Redesigning a minibinder against adenosylcobinamide kinase

An arginine stood out at our site on bacterial adenosylcobinamide kinase: set in a helix of the target, it met side chains from two helices and a loop of the starting 65-residue minibinder.

The target sequence: MKRGKFYFIFGGARSGKSSFAEKLASSLGGRVTYIATAEALDEEMVARIKEHQKRRPASWKTIEEPYRVAELLEEIGQEEGVILVDCLTLLLTNLYYKEASEQESSICLNHVLSEIKRLAKAAKECRADVLIVSNEVGLGVVPDYPDGRIFRDLTGWANQIMTAEADKAYFLISGMPLDIKALRADPEV

The starting binder: MDQAESFARVIFADDPEFLELFLKHLKTIPPKNRERLFKEAIYVFEFDEDAEESFEQVVNQILKQ

Modelled complex:
């Protein structure tokens, strides 16, 4: 095969999205590399991340990469296998805080979204199969303050970029994955 | 409004009890640690079975430093 498949998996809190992504990754066969986007800044978080790693299959490799996930996929995705990125929400948060310390919000958003576009392209072009997990946050009440709108919009735009490039996009509702690209309605213009 | 508060009201919206707990501790955490508090709150919210208990442990670790 020329390239692997890109799966985008998203849903609300406690929707079962991570569990589904792990099951799908296992079912695809081959070596799985799990990319954790959390930063381990203290002993509590180190222990917590390690405990979660123990609950995953022992044969899986774990790489902690809070920022340069697109570059990492470009480097390791050129071999057959499975790459699971968990999660985009933390990655977006990490990237936004890094940029916001240096830039106006509009410039910050453009830079973060450019990195997300690079990530989606890398995921699509990998020889490995790639799974990316994210949150859906747009179904709630619209924030009436600027920073809340920024975060919701950033996450929504990032999820749109991912679904556009993904071969499959699964929306999780109460543990049930819906293949939303198979169900989409494309109005004729 | 603090940026971490604004973001938390978006991502924790579907769990009012966790949101309330987060906002309570945010008020007591030094400003330099609020970004870390929010990121670690996201982690336990998404990955731990008892997110509230885990978040209390996160808060305690941050306050030790």
């Amino acid at each position: 095969m020329k390239r692997g498949k890109f799966y985008f998996i998203f849903g609300g809190a406690r929707s079962g999205k991570s569990s589904f992504a792990e099951k799908l990754a296992s079912s695809l066969g081959g070596r799985v590399t799990y990319i954790a986007t959390a930063e381990a800044l203290d002993e509590e978080m180190v222990a917590r991340i390690k405990e979660h790693q123990k609950r995953r299959p022992a044969s899986w490799k774990t790489i902690e990469e809070p920022y340069r996930v697109a570059e990492l996929l470009e480097e390791i995705g050129q071999e057959e296998g499975v790459i699971l990125v968990d999660c985009l929400t933390l990655l977006l948060t990490n990237l936004y805080y890094k940029e916001a310390s240096e830039q106006e919000s509009s410039i910050c958003l453009n830079h973060v979204l450019s990195e997300i576009k690079r990530l989606a392209k890398a995921a699509k072009e990998c020889r490995a199969d790639v799974l990316i997990v994210s949150n859906e946050v747009g179904l709630g009440v619209v924030p009436d303050y600027p920073d809340g709108r920024i975060f919701r919009d950033l996450t929504g735009w990032a999820n749109q970029i991912m679904t556009a490039e993904a071969d499959k996009a699964y929306f999780l509702i109460s543990g049930m994955p819906l293949d939303i690209k198979a169900l989409r309605a494309d109005p004729e213009v | 409004m603090d940026q971490a508060e604004s973001f938390a009201r978006v991502i924790f919206a579907d769990d009012p009890e966790f949101l309330e707990l987060f906002l309570k501790h945010l008020k007591t955490i030094p400003p330099k640690n609020r970004e870390r508090l929010f990121k670690e709150a996201i982690y336990v919210f998404e990955f731990d079975e008892d997110a509230e208990e885990s978040f209390e442990q996160v808060v305690n670790q941050i306050l030790k430093q």

That arginine was the target's R48. Every structure and binding outcome here came from computation, with nothing measured. At each step, a script made replacements in the parent sequence, meaning the best design up to that point.

Step 1. D15→G and R36→M were evaluated together, and this binder was predicted to bind far more weakly than the parent sequence. Binder D15 had formed a salt bridge with target R14, while R36 had paired with target D42 and rested against L41. Neither replacement carried a charge, a plausible cause, but the modelled complex was too uncertain to show new contacts.

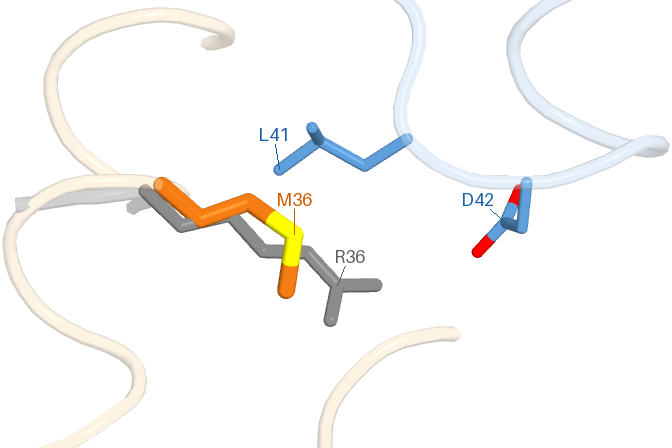
Binder R36→M beside target L41 and D42, with the old side chain gray, the new one orange and target residues blue. Dashes in these pictures mark polar contacts in a single prediction; only those that persist from model to model count as bonds in the text.

Step 2. The mutant with R36→N and Q61→H was classed as roughly neutral for predicted affinity. Binder N36 kept target L41 but gave up the salt bridge to D42, and H61 lay against target D42 and E44, as the glutamine had. That bridge seemed dispensable here, but without a gain the parent sequence stayed.

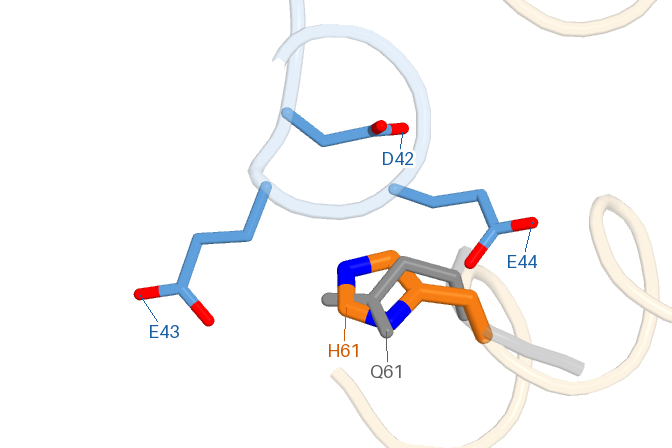
Binder Q61→H near target D42, E43 and E44.

Step 3. The variant with F7→Y and R9→K showed a predicted loss of affinity. Binder Y7 stayed among the target's aromatic Y96, Y97 and F151, adding a hydrogen bond to Y96. Position 9 traded packing against target Y145 for a salt bridge with D144. The new polar contacts apparently did not repay the altered packing.

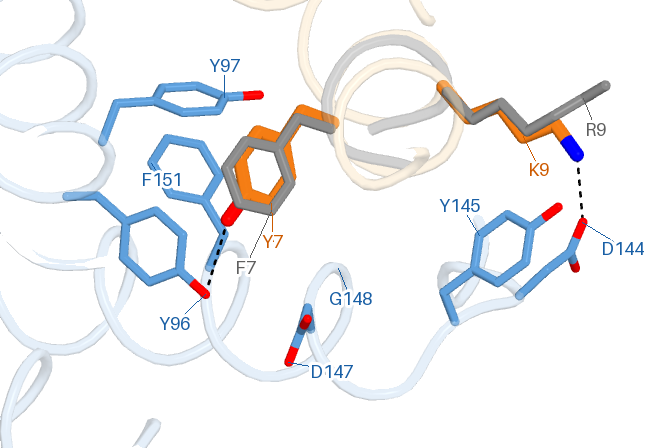
Binder F7→Y and R9→K with target Y96, Y97, D144, Y145 and F151.

Step 4. For E46→N with F47→H, the computed verdict was improved binding. Binder N46 exchanged a salt bridge with target K17 for a hydrogen bond and kept its bond to N135. H47 hydrogen-bonded to target D86, where phenylalanine had merely rested. A polar ring probably suited that carboxylate better, though either replacement could have contributed. Both entered the parent sequence.

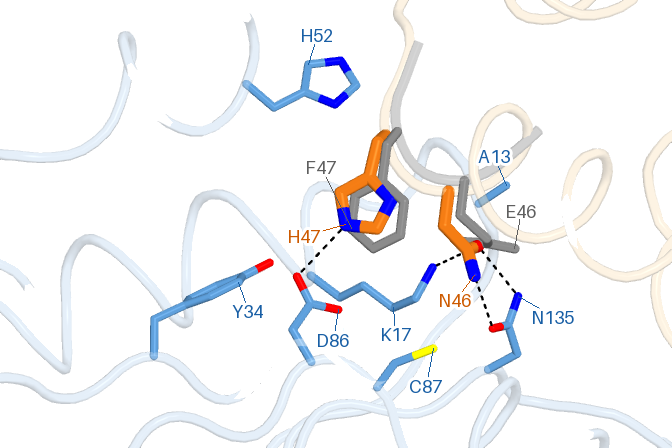
Binder E46→N and F47→H with target K17, D86 and N135.

Step 5. With Q3→L and D48→G introduced, predicted affinity fell. Binder L3 gained packing against target Y96, Y97 and D147, but G48 lost the aspartate's salt bridge to target R48 and hydrogen bond to H52. Binder V44 and S54 also let go of that arginine, and these losses may have outweighed the gain.

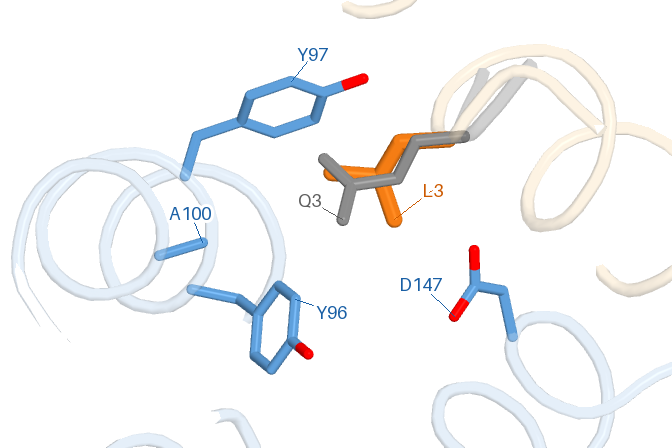
Binder Q3→L near target Y96, Y97 and D147.

Step 6. H47→N with D48→L was predicted to be a large setback. Binder N47 lay against target H52 instead of bonding to D86, and L48 touched target R48 without a charge to offer it. Binder Y43 also lost packing against target R48 and H52. Simple contact seemed a poor substitute for matched polar partners.

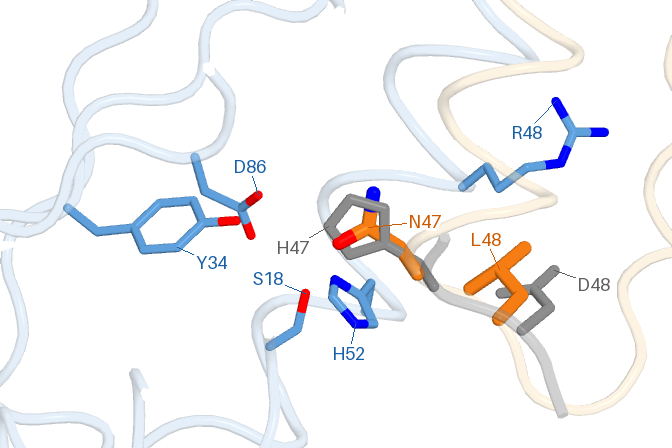
Binder H47→N and D48→L with target R48, H52 and D86.

Step 7. On evaluation, the binder with Y43→E and S54→Q was expected to bind far more weakly than the parent sequence. Binder Y43 had filled a pocket lined by target A38, M45, R48, I49, H52 and L90, hydrogen-bonding to H52. Glutamate only grazed this largely nonpolar pocket, probably a poor home for its charge. Binder Q54 also lost the serine's bond to target R48.

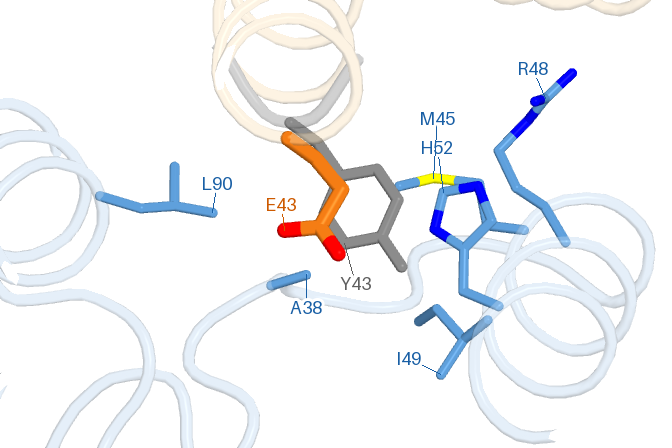
Binder Y43→E among target A38, M45, R48, I49, H52 and L90.

Step 8. The mutant with E40→R and N46→E was classed as affinity-reducing in the prediction. Binder R40 turned a like-charge approach to target D42 into a salt bridge, and E46 restored the bridge to target K17. Those gains did not explain the result. Perhaps it mattered more that binder R36 and Q61 lost packing against target L41 and D42, respectively.

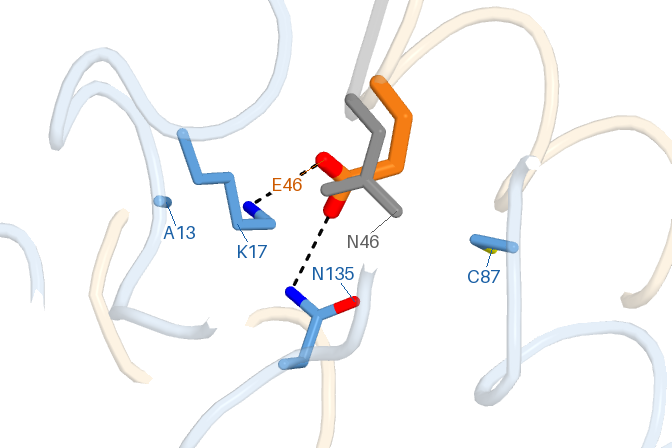
Binder N46→E near target K17 and N135.

Step 9. The variant carrying F7→I and Q61→N lost predicted affinity. Binder I7 no longer reached target Y97, and the shorter N61 kept target E44 but not D42. Binder V10 also came away from target F151, suggesting a looser fit around the aromatic patch.

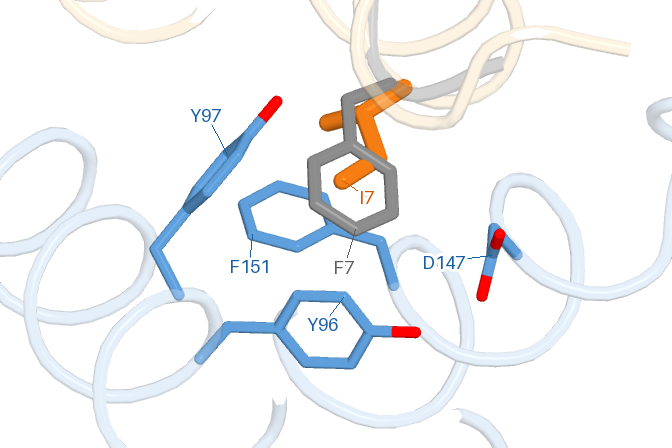
Binder F7→I with target Y96, Y97, D147 and F151.

Step 10. For Y43→L with H47→R, the computed verdict was much worse binding. Binder L43 retained only target A38 from the tyrosine's pocket. R47 lost the hydrogen bond to target D86 and brought its positive charge close to target R55. An underfilled pocket and charge repulsion could both have contributed.

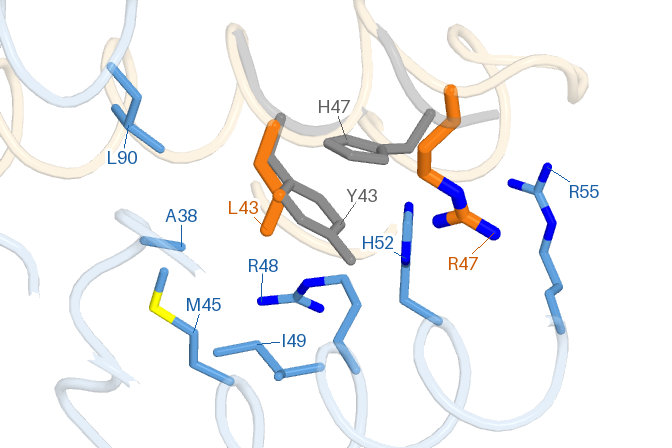
Binder Y43→L and H47→R with target A38, H52 and R55.

Step 11. With Q3→R and N46→E introduced, predicted affinity held about steady, and the parent sequence was retained. Binder R3 leaned against target Y96 and Y97, while E46 again bridged to target K17. This hinted that R40 had been the liability in step 8, although R3 might have masked a cost of E46 here.

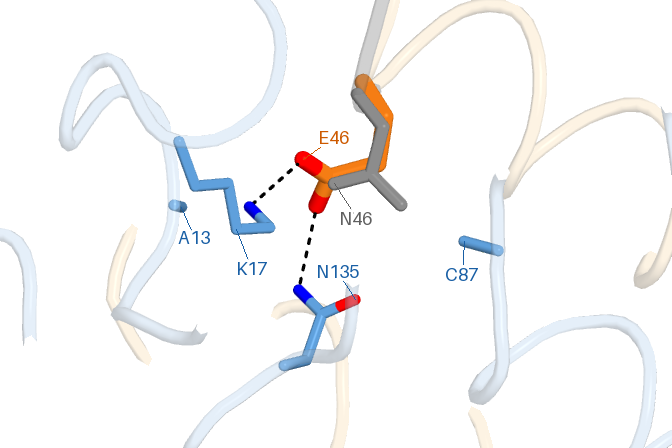
Binder N46→E among target A13, K17, C87 and N135.

Step 12. F7→M with V58→F was predicted to be a wash, and neither was kept. Binder M7 still reached target Y96, Y97 and F151, and F58 settled against target E44, M45 and R48, where valine had scarcely made contact. Flexible methionine may have stood in for the ring, or the added packing may have offset a loss.

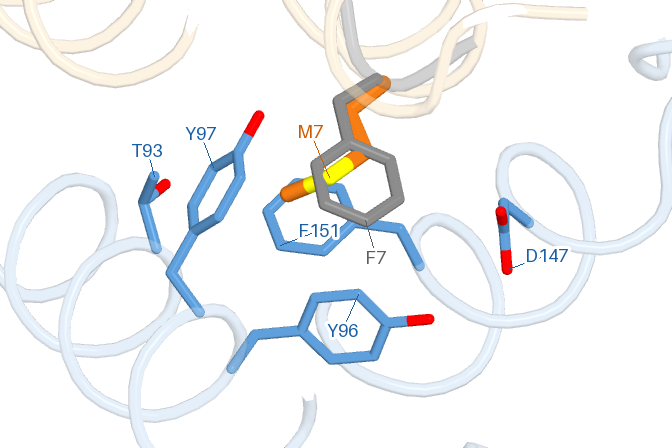
Binder F7→M beside target Y96, Y97 and F151.

Step 13. E35→G and Q61→I were evaluated next, giving weaker predicted binding than the parent sequence. Binder G35 largely lost touch with target Y97, while I61 stayed against target D42 and E44. Glycine may have destabilized its helix, and isoleucine may have been a poor neighbor for those acids.

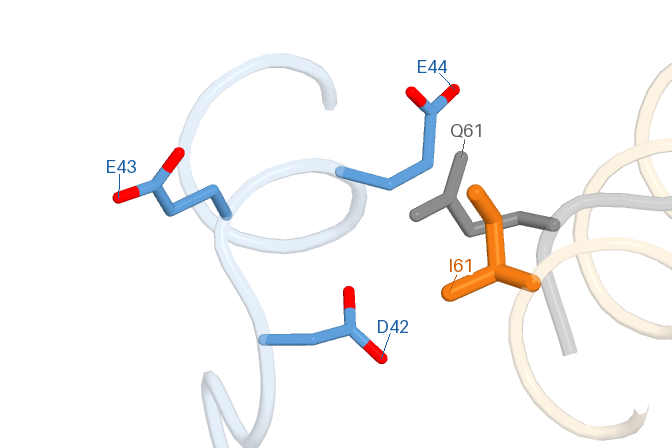
Binder Q61→I near target D42, E43 and E44.

Step 14. The mutant with Y43→R and N46→L was predicted to be strongly affinity-reducing. Binder R43 kept a hydrogen bond to target H52, but packed less widely and sat near the like charge of target R48. L46 could not reproduce the asparagine's bonds to target K17 and N135. Preserving the histidine bond was apparently not enough.

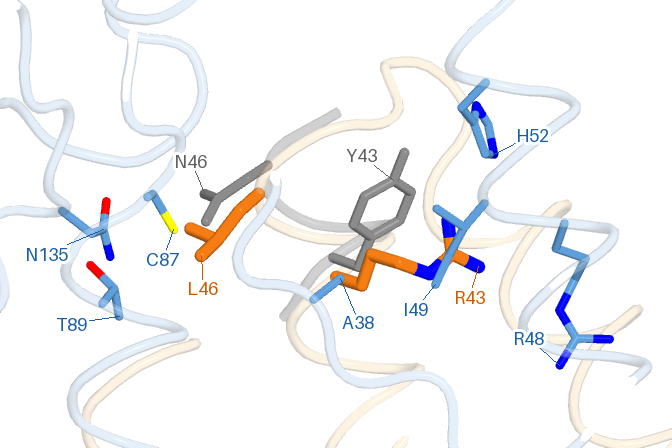
Binder Y43→R and N46→L with target R48, H52 and N135.

Step 15. The variant with F7→L and K39→Q showed a large predicted loss of affinity. Binder K39 had bridged to target E39, bonded to N94 and stretched along T93 and Y97. Glutamine instead bonded to the backbone of target E39 and touched M45. Binder L7 and E35 also lost target Y97, so both charge pairing and packing probably suffered.

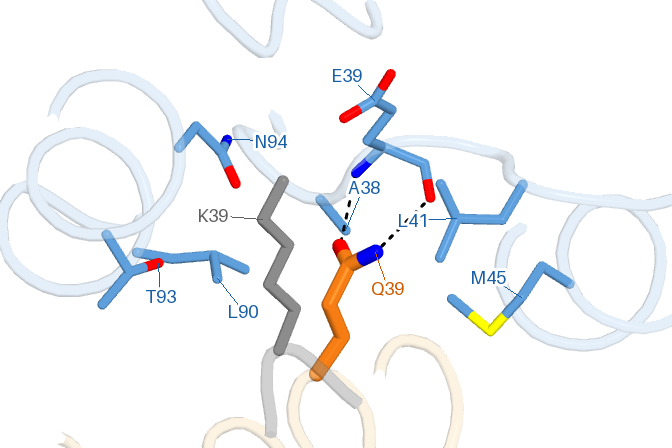
Binder K39→Q with target E39, M45, T93 and N94.

Step 16. For Y43→H with F45→L, the computed verdict was worsened binding. Binder H43 held on to target H52 but lost the rest of the pocket, and position 45 shifted from target A13 to R14. The smaller ring seemed to supply tyrosine's hydrogen bond without its bulk.

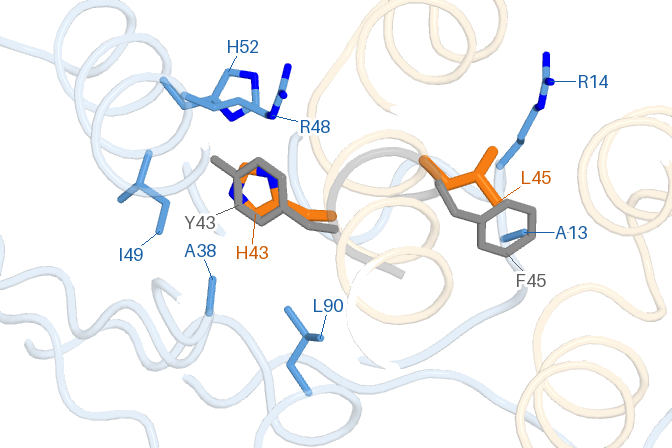
Binder Y43→H and F45→L with target A13, R14 and H52.

Step 17. With M1→Y and Q3→Y introduced, predicted affinity fell. Binder position 1 left target Y145 to hydrogen-bond with D147, and Y3 spread over target Y96, Y97, A100 and D147. These were mostly gains, so the contacts offered no clear explanation.

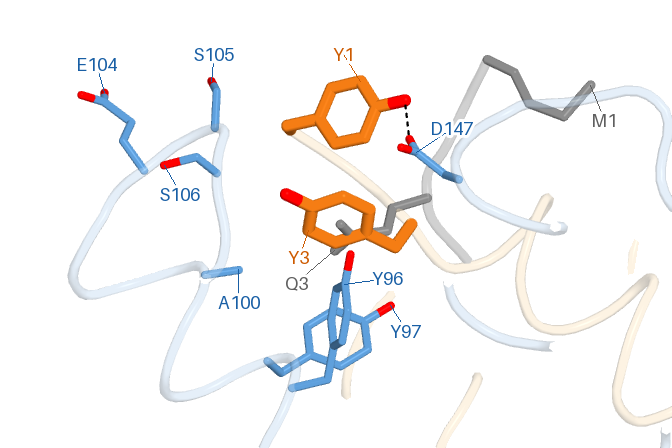
Binder M1→Y and Q3→Y near target Y96, Y97, A100 and D147.

Step 18. I11→L with E40→D was predicted to be an improvement, and both were kept. Binder I11 had touched target F151, whereas L11 reached target T89 and N135. D40, like the glutamate, lay against target M45 and near the like charge of D42. Leucine's different branching may have fitted better, but neither replacement was tested alone.

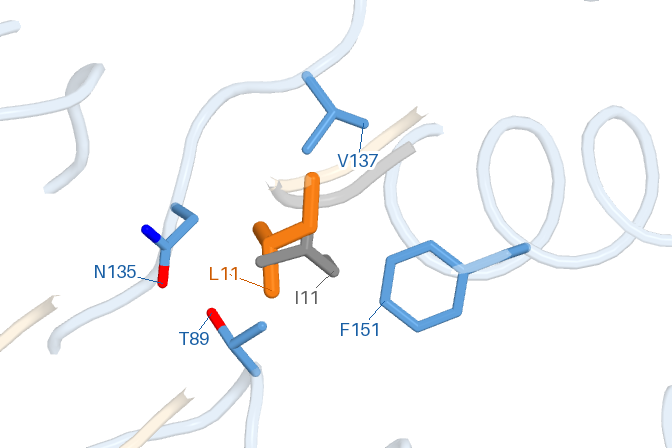
Binder I11→L among target T89, N135, V137 and F151.

That brought us to the best design overall, which carried I11→L, E40→D, E46→N and F47→H. It was predicted to bind more strongly than the starting binder, and its interface was modelled with confidence.

The final binder: MDQAESFARVLFADDPEFLELFLKHLKTIPPKNRERLFKDAIYVFNHDEDAEESFEQVVNQILKQ

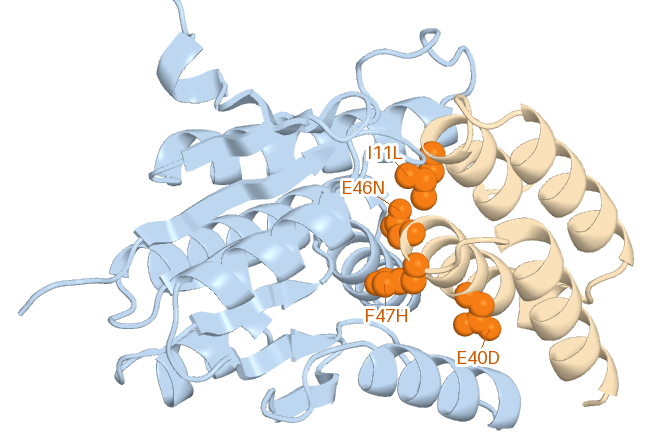
The whole final complex, with the target pale blue, the binder pale orange and side chains that differ from the start as orange spheres.

So what did this target want? Since replacements came in pairs, the lessons for single positions remained inferences. Most consistently, the predictions favored tyrosine at binder position 43, filling its pocket and bonding to target H52; every variant with glutamate, leucine, arginine or histidine there fared worse. Nearby they favored polar partners: binder H47 for target D86, D48 for target R48, and N46, or possibly glutamate, for target K17 and N135.

Elsewhere, the predictions favored binder K39 paired with target E39, and phenylalanine, or perhaps methionine, at position 7 against target Y96, Y97 and F151. They favored binder L11 together with the short acid D40. Binder D15 seemed worth keeping opposite target R14, whereas position 36 tolerated asparagine. They argued against shrinking or charging the side chain at 43, stripping the acid from 48, and assuming that extra salt bridges or more bulk at the binder's amino terminus would help. The predicted gains came from modest changes in shape and polarity that left the main contacts in place.